Interviewer: The target is thioredoxin from Eubacteriales: MKISVTAKNYPQEVLHSEISVLVEFFAAWCAKCAMMESVVDELSEGYDGKVKICQIDIDKNKALAAEFGVGIVPTFVLFKKGKPVSAAGGILSRKVLEDMIKE

The starting antibody Fv, numbered sequentially along each chain, is: VH: EVQLVESGGGLVQPGGSLRLSCAASGFTFGFFHLNWVRQAPGKGLEWVGQIESIFRGSTTHYAESVKGRFTISRDDSKNSLYLQMNSLKTEDTAVYYCARQAGFYTPLDYWGQGTTVTVSS VL: DIVMTQTPLSLSVTPGQPASISCKSSQSLLNIFGKTSLNWVLQKPGQSPQRLIYEVSNRASGVPDRFSGSGSGTDFTLKISRVEAEDVGVYYCMQSLSLITFGQGTKLEIK

Predicted starting complex, target first:
């Protein structure tokens, strides 16, 4: 399932994750982020155990947003072995997100 | 107000050791990458190394010219960055700056005033 | 290692005249977020370095609009539309894509 991430749990959920992590940077006020919710839910179910799905609220976690240069929401970042390896922002199709995950 | 203050510079003989400190205030210290940058007399800026934020596991990286001789550490409870310099050479003579970096790919946004290290016989 | 090469290494400019500084990187500075990690740093005489421009063209807070940055790929330019006496100092380009590397610096003087 989706995991809510803050500075407190970021090391264990993202940095030290043994599997790839897809992180969505979002904001509560973001309509585009709300539009992406069903796609993200479908991915979290379809890739359970293969990819960890995490969400970071940029307003509550400004340091994490700054760390990765997040300028728009939603922004999706794929992490492998704690390192960001690809990113994409805005409304994304399921196929685009799946292509990110498979890279 | 973001502040970075270096200290610990001085005169040392070749082969000697010196420890520099950088005291930070005005920000959550552990959330930032910290860098050491030096400037030899009359020369340009040279990156020495960095220690990453807690979001990156506080991993260290060094310029080839100092690797194996210099060690960067941080104490987040004291808001302090350190540079342990061993086996010093005359070419290590410089003003040493600490500089803050918010994250991956970002600039050095705040710099200290610098501390002078002189390595001579 | 990414090598940063600046030209010229020295400029002498009459007040009110433009100045232009070139910076070339040994490889692309485009990061995974679609932004280019090329920055400019100014060191005024007797002072610590300070951030001037980040991500190619964004002025840092307090930087006058007579400073502009441009470029793409491996070729970047810093321009000062009308040089003032307070602009004297050494200008460095700096990459932050893979650790940190500085150009050699360009010393700007007033004639």
């Amino acid at each position: 399932m989706k995991i809510s991430v803050t500075a407190k749990n970021y090391p264990q959920e993202v940095l030290h994750s043994e599997i790839s992590v897809l992180v969505e940077f979002f904001a509560a006020w973001c309509a585009k982020c709300a539009m992406m919710e069903s796609v993200v839910d479908e991915l979290s179910e379809g890739y359970d155990g293969k990819v960890k799905i995490c969400q970071i609220d940029i307003d509550k976690n400004k340091a994490l947003a700054a760390e990765f240069g997040v300028g728009i929401v939603p922004t999706f970042v794929l992490f492998k072995k704690g390192k960001p390896v690809s990113a994409a922002g805005g409304i994304l199709s399921r196929k685009v997100l799946e292509d990110m995950i498979k890279e | 107000e973001v502040q970075l203050v270096e200290s610990g510079g001085g005169l040392v003989q070749p082969g000697g050791s010196l420890r520099l400190s950088c005291a930070a205030s005005g920000f959550t210290f552990g959330f930032f990458h910290l860098n050491w940058v030096r400037q030899a007399p009359g020369k340009g800026l040279e990156w020495v190394g960095q220690i990453e934020s807690i979001f990156r596991g506080s991993t260290t990286h060094y310029a080839e010219s100092v690797k194996g001789r210099f060690t960067i550490s941080r104490d987040d409870s004291k808001n302090s960055l350190y540079l342990q310099m061993n086996s010093l050479k005359t070419e290590d003579t410089a003003v040493y700056y600490c500089a803050r970096q918010a994250g991956f790919y970002t600039p050095l946004d705040y710099w200290g005033q610098g501390t002078t290290v002189t390595v001579s016989s | 290692d990414i090598v940063m090469t600046q030209t010229p290494l020295s400029l002498s400019v009459t007040p009110g005249q433009p100045a232009s500084i070139s910076c070339k990187s040994s490889q692309s500075l485009l990061n995974i977020f679609g932004k280019t990690s090329l920055n400019w740093v100014l060191q005024k005489p007797g002072q610590s370095p300070q951030r001037l421009i980040y991500e190619v063209s964004n002025r840092a807070s307090g930087v006058p609009d007579r400073f502009s940055g441009s470029g793409s790929g491996t070729d970047f330019t810093l321009k000062i539309s009308r040089v003032e006496a307070e602009d004297v100092g050494v200008y460095y380009c700096m990459q932050s894509l893979s650790l940190i590397t500085f150009g050699q610096g360009t010393k700007l003087e007033i004639k």

Designer: All structures and outcomes here are computed predictions, and none has been confirmed by experiment.

Interviewer: The first trial is heavy-chain F to Y at position 55, where the ring rests against target A7, Y10, A63, L64 and E67. What happens?

Designer: It is predicted to be very damaging, and the complex cannot be modelled reliably. Tyrosine adds only a hydroxyl, so this largely nonpolar patch may lack room or a partner for it.

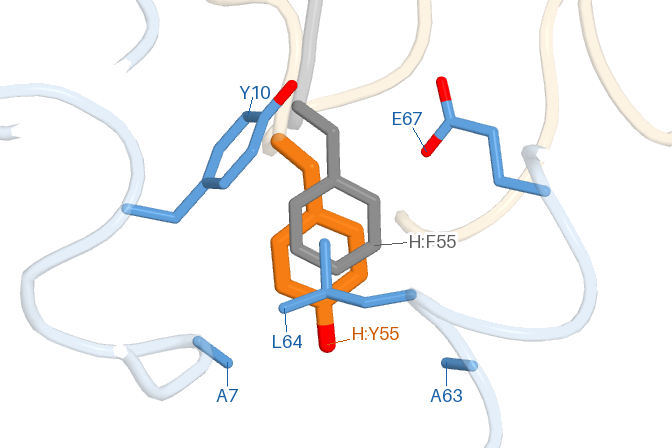
Heavy-chain F to Y at position 55 beside target A7, Y10, A63, L64 and E67, with the old side chain gray, the new orange and target residues blue. Here and below, any dashes link polar atoms that lie close in one sampled model; the text goes by what most predictions agree on, which may be fewer bonds.

Interviewer: Heavy-chain H33 hydrogen-bonds to target E67. What about H to K at position 33?

Designer: That ranks far lower than the start, with no dependable placement. A nearby opposite charge is apparently not enough to accommodate a long lysine.

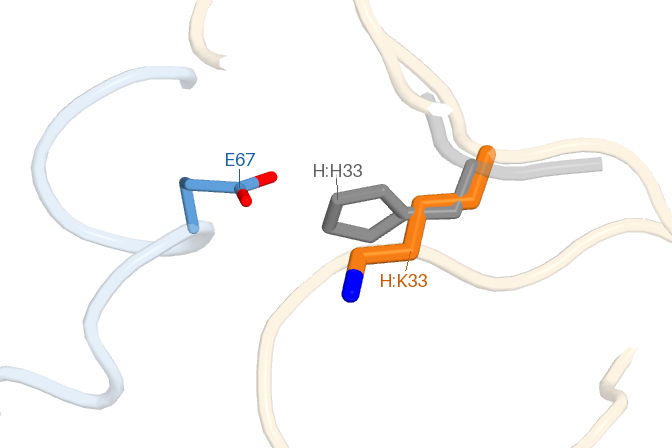
Heavy-chain H to K at position 33, with target E67.

Interviewer: And light-chain I to P at position 32? The isoleucine lies along target strand residues P84, V85 and S86.

Designer: A large predicted loss, leaving the docking uncertain. Proline may both remove contact surface and bend the loop.

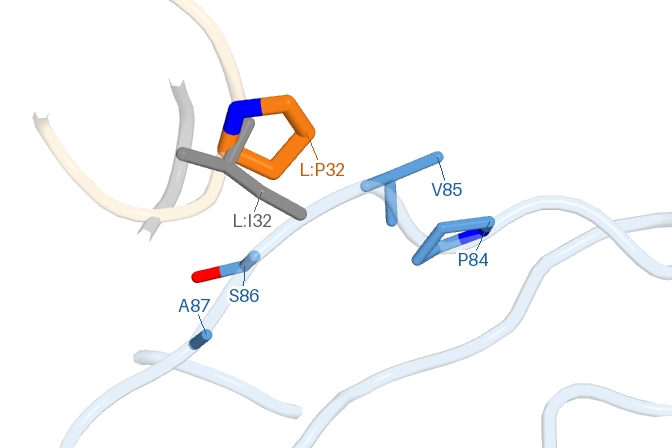
Light-chain I to P at position 32, with target P84 through A87.

Interviewer: Heavy-chain A102 only grazes target E67. How does A to Q at position 102 fare?

Designer: It is expected to help, and becomes the best design so far. Glutamine meets target helix residue A66, probably thanks to its longer reach. Meanwhile, heavy-chain R56 gains contact with target K83, and heavy-chain F31 loses target A7.

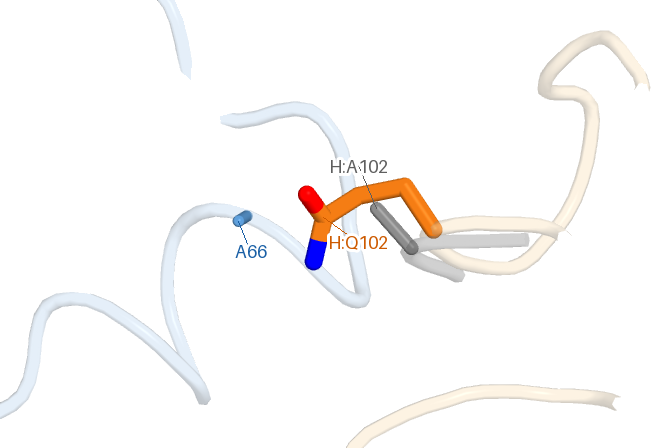
Heavy-chain A to Q at position 102, with target A66.

Interviewer: What of heavy-chain L to M at position 34, where leucine has no lasting target contact?

Designer: It is predicted to be tolerated, ranking about level, and is not kept. Methionine makes no stable contact either, which may explain that.

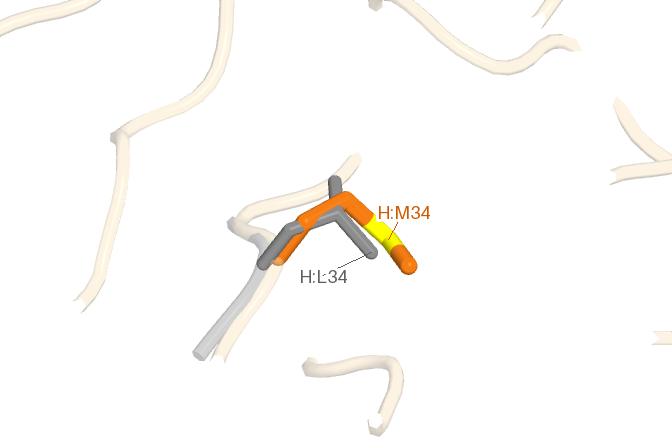
Heavy-chain L to M at position 34, with no target residue near enough to draw.

Interviewer: Heavy-chain Q102 now touches target A66. What does Q to K at position 102 do?

Designer: It is expected to hurt badly. Lysine loses A66 and only brushes target E67, so length alone seems insufficient, and the neutral amide may fit better.

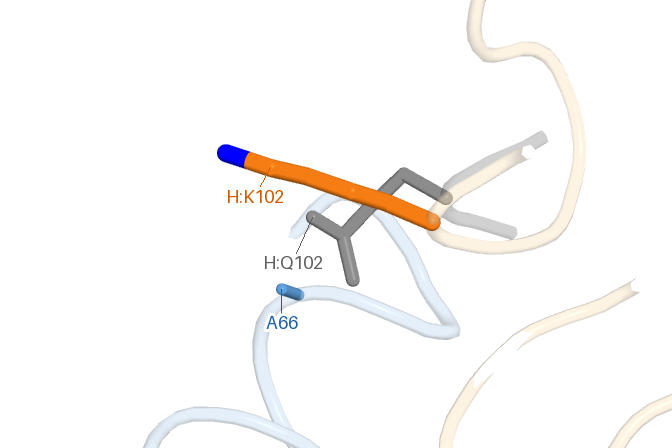
Heavy-chain Q to K at position 102, with target A66.

Interviewer: Take heavy-chain H to T at position 33, where histidine touches and hydrogen-bonds to target E67.

Designer: This is a predicted gain, and it carries forward. Threonine has no persistent target contact, but heavy-chain R56 leaves target G82 and K83 to form a salt bridge with E67, against which heavy-chain F104 also settles. Unlike lysine, a small residue plausibly gives its neighbors room.

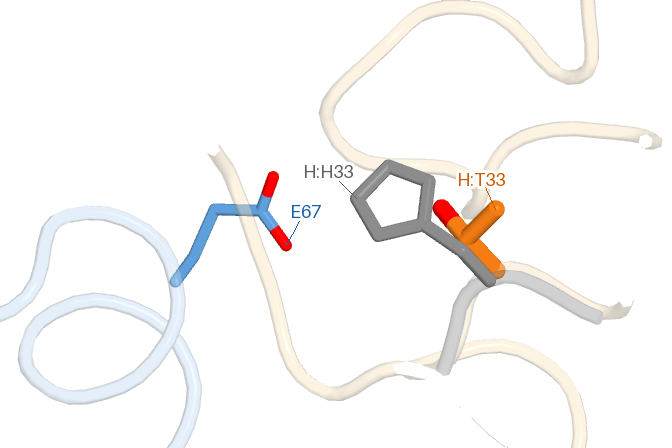
Heavy-chain H to T at position 33, with target E67.

Interviewer: Heavy-chain S53 hydrogen-bonds to target E67. How about S to K at position 53?

Designer: It ranks far below the best design so far, and no trustworthy arrangement emerges. Lysine may be too bulky for a spot suited to a small hydroxyl.

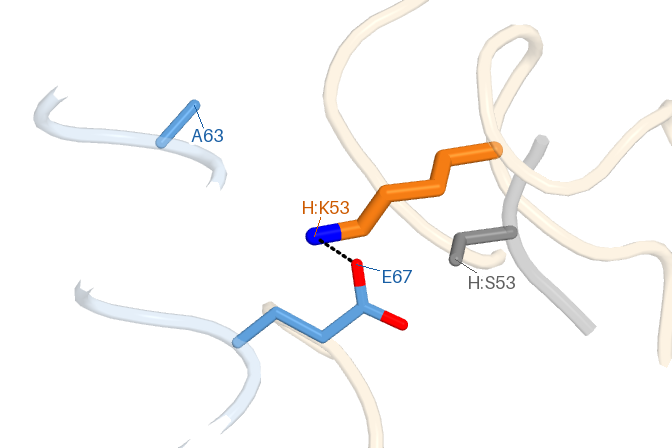
Heavy-chain S to K at position 53, with target A63 and E67.

Interviewer: This trial pairs heavy-chain L to M at position 34 with F to I at position 104. L34 has no regular target contact, while F104 touches target E67, F68 and P84 and shares a backbone-to-backbone hydrogen bond with E67.

Designer: The pair is predicted to be advantageous, and both replacements stay. I104 retains that bond and the F68 and P84 contacts, adding a hydrogen bond from its backbone to E67. M34 still sits apart and made no difference alone earlier, so isoleucine is the likelier contributor, perhaps by letting the backbone settle.

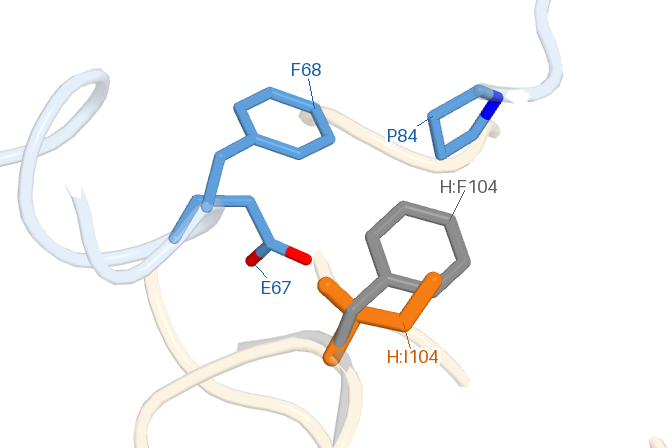
Heavy-chain F to I at position 104, with target E67, F68 and P84.

Interviewer: What about heavy-chain F to L at position 31 with light-chain F to V at position 33? The former ring touches target A63, the latter target F68, V77 and A87.

Designer: Together they bring a large predicted loss. L31 only skims target A63 and E67, and V33 meets target G69 instead. Heavy-chain I104 loses its added E67 bond and its F68 contact. Valine may be too short for the nonpolar patch, though neither replacement is isolated.

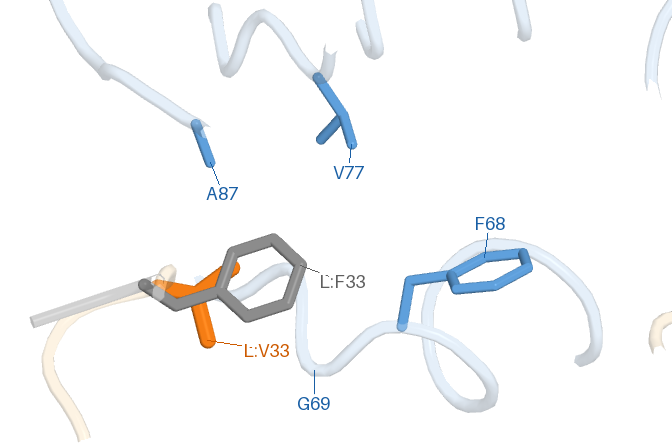
Light-chain F to V at position 33, with target F68, G69, V77 and A87.

Interviewer: Light-chain I32 now spans target P84 through A87. And I to S at position 32?

Designer: That is predicted to be severely damaging, with no convincing placement. As with proline, losing isoleucine's branched nonpolar surface probably costs the fit along the strand.

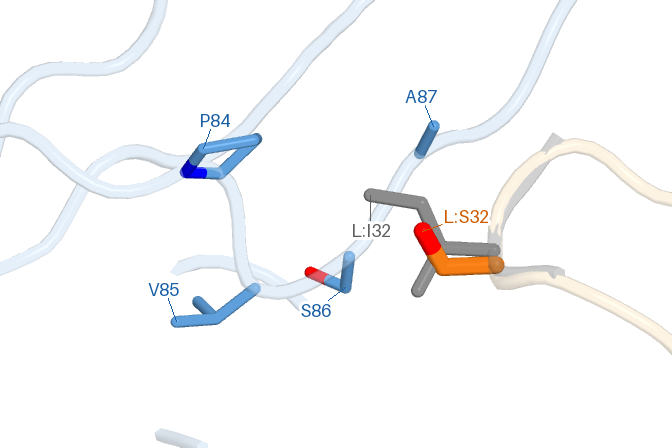
Light-chain I to S at position 32, laid onto the earlier design's pose, with target P84 through A87.

Interviewer: Consider light-chain F to E at position 33, which faces target F68, V77 and A87.

Designer: The variant ranks far lower, and its orientation is unresolved. Burying a charge among those nonpolar residues would likely be costly.

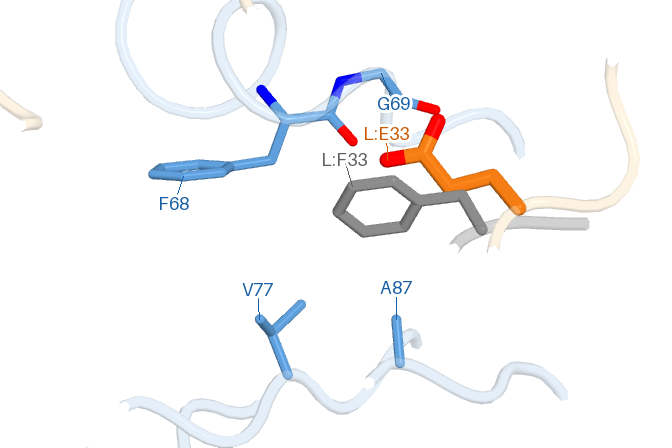
Light-chain F to E at position 33, with target F68, G69, V77 and A87.

Interviewer: Heavy-chain F55 covers target A7, Y10, A63, L64 and E67. What follows from F to I at position 55?

Designer: A steep predicted loss. Isoleucine keeps Y10, A63 and L64 but misses A7 and E67. Taken with tyrosine's result, this suggests a site closely matched to phenylalanine.

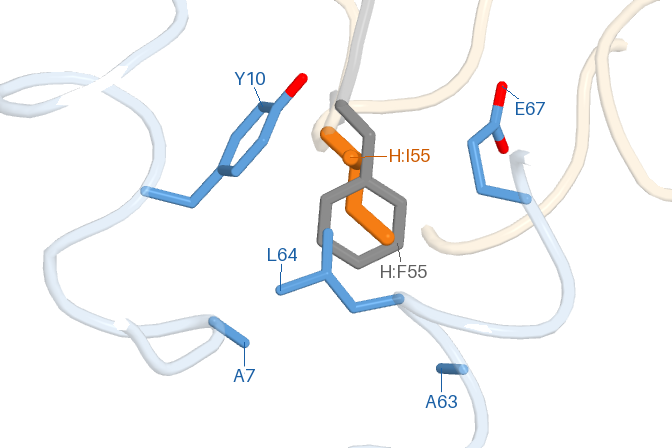
Heavy-chain F to I at position 55, with target A7, Y10, A63, L64 and E67.

Interviewer: And heavy-chain I to E at position 54 with G to I at position 57? Both original residues just brush target L15.

Designer: The combination is expected to hurt greatly. E54 finds no consistent partner, although I57 leans on target L15 and H16. The contacts don't explain the drop, and either the new charge or the loss of glycine's flexibility could be responsible.

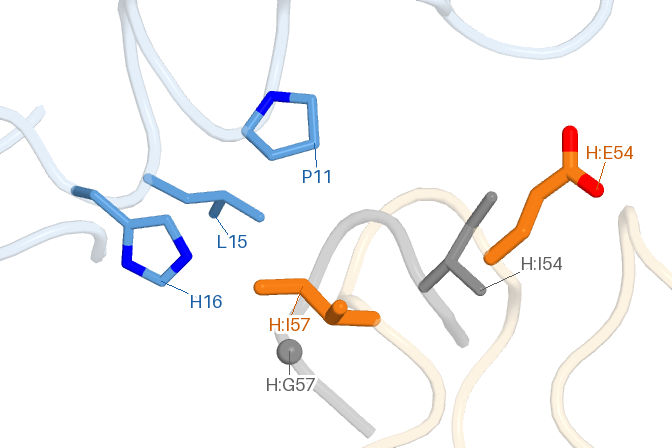
Heavy-chain I to E at position 54 and G to I at position 57, with target P11, L15 and H16.

Interviewer: Heavy-chain I104 bonds to target E67 through its backbone and touches F68 and P84. What about I to K at position 104?

Designer: It ranks lower. Lysine hardly contacts E67, and light-chain I32 loses target A87, though heavy-chain R56 gains target F68. A nonpolar side chain probably holds this backbone in bonding position.

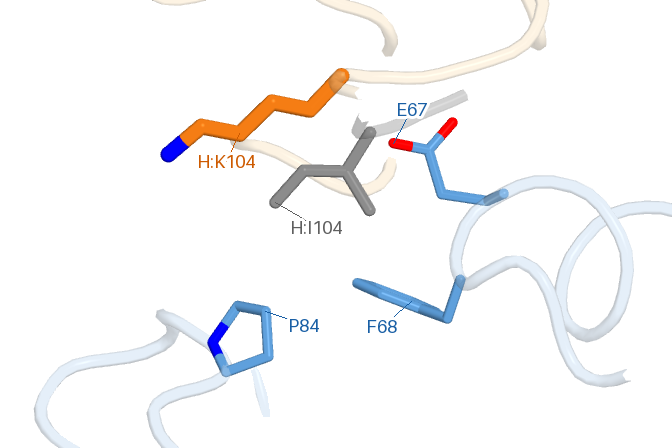
Heavy-chain I to K at position 104, with target E67, F68 and P84.

Interviewer: How does heavy-chain F to D at position 31 fare, where the ring touches target A63?

Designer: The ranking is essentially unchanged, so F31 stays. Aspartate still touches A63, while heavy-chain F55 loses target A7. The ring at position 31 seems dispensable, which hints that light-chain valine caused the earlier paired loss.

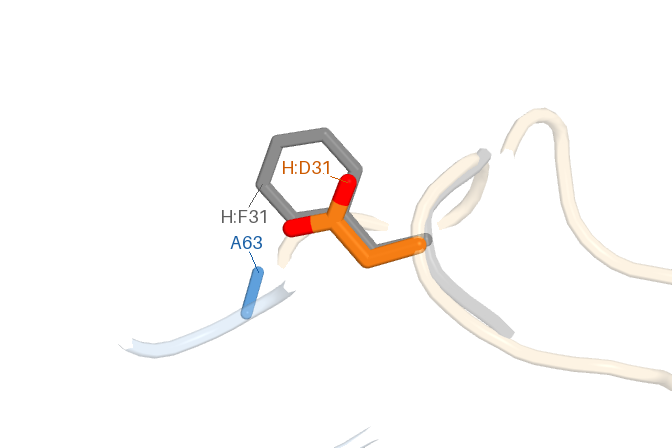
Heavy-chain F to D at position 31, with target A63.

Interviewer: In the best design so far, heavy-chain S53 still hydrogen-bonds to target E67. What does S to K at position 53 do on this background?

Designer: Again it is predicted to be very damaging. Lysine now lies against E67 and forms a salt bridge, and heavy-chain R56 hydrogen-bonds to target Y10 and the G82 backbone. However, heavy-chain I104 loses its added E67 bond, so crowding may outweigh the new contacts.

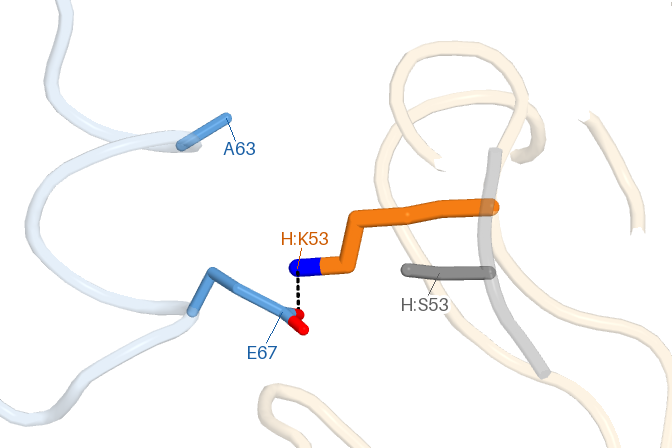
Heavy-chain S to K at position 53, with target A63 and E67.

Interviewer: Which design ranks highest overall?

Designer: The one with heavy-chain T33, M34, Q102 and I104, which ranks far above the start and has a confidently predicted interface: VH: EVQLVESGGGLVQPGGSLRLSCAASGFTFGFFTMNWVRQAPGKGLEWVGQIESIFRGSTTHYAESVKGRFTISRDDSKNSLYLQMNSLKTEDTAVYYCARQQGIYTPLDYWGQGTTVTVSS VL: DIVMTQTPLSLSVTPGQPASISCKSSQSLLNIFGKTSLNWVLQKPGQSPQRLIYEVSNRASGVPDRFSGSGSGTDFTLKISRVEAEDVGVYYCMQSLSLITFGQGTKLEIK

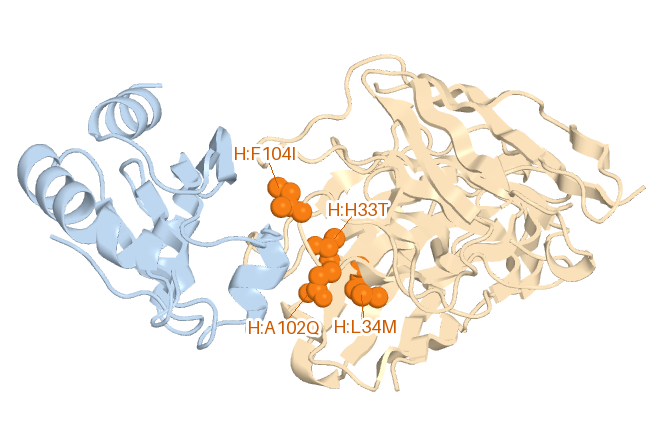
The final complex, with the target pale blue, the binder pale orange and side chains differing from the start as orange spheres.

Interviewer: What does this target want from a binder?

Designer: The predictions favor well-fitted nonpolar contacts around a polar network on target E67. The nonpolar anchors are phenylalanine at heavy-chain 55 against target Y10, A63 and L64, isoleucine at light-chain 32 along the target's P84 to A87 strand, and phenylalanine at light-chain 33 against target F68, V77 and A87.

On the heavy chain, they favor engaging E67 through a small S53, a charged R56 and the backbone of a nonpolar I104, with a compact T33 leaving room and a neutral Q102 reaching target A66. Heavy-chain positions 31 and 34 look more forgiving. The predictions argue against shrinking the anchors, making them polar, or placing lysine at heavy-chain 33, 53, 102 or 104 simply because a glutamate is near.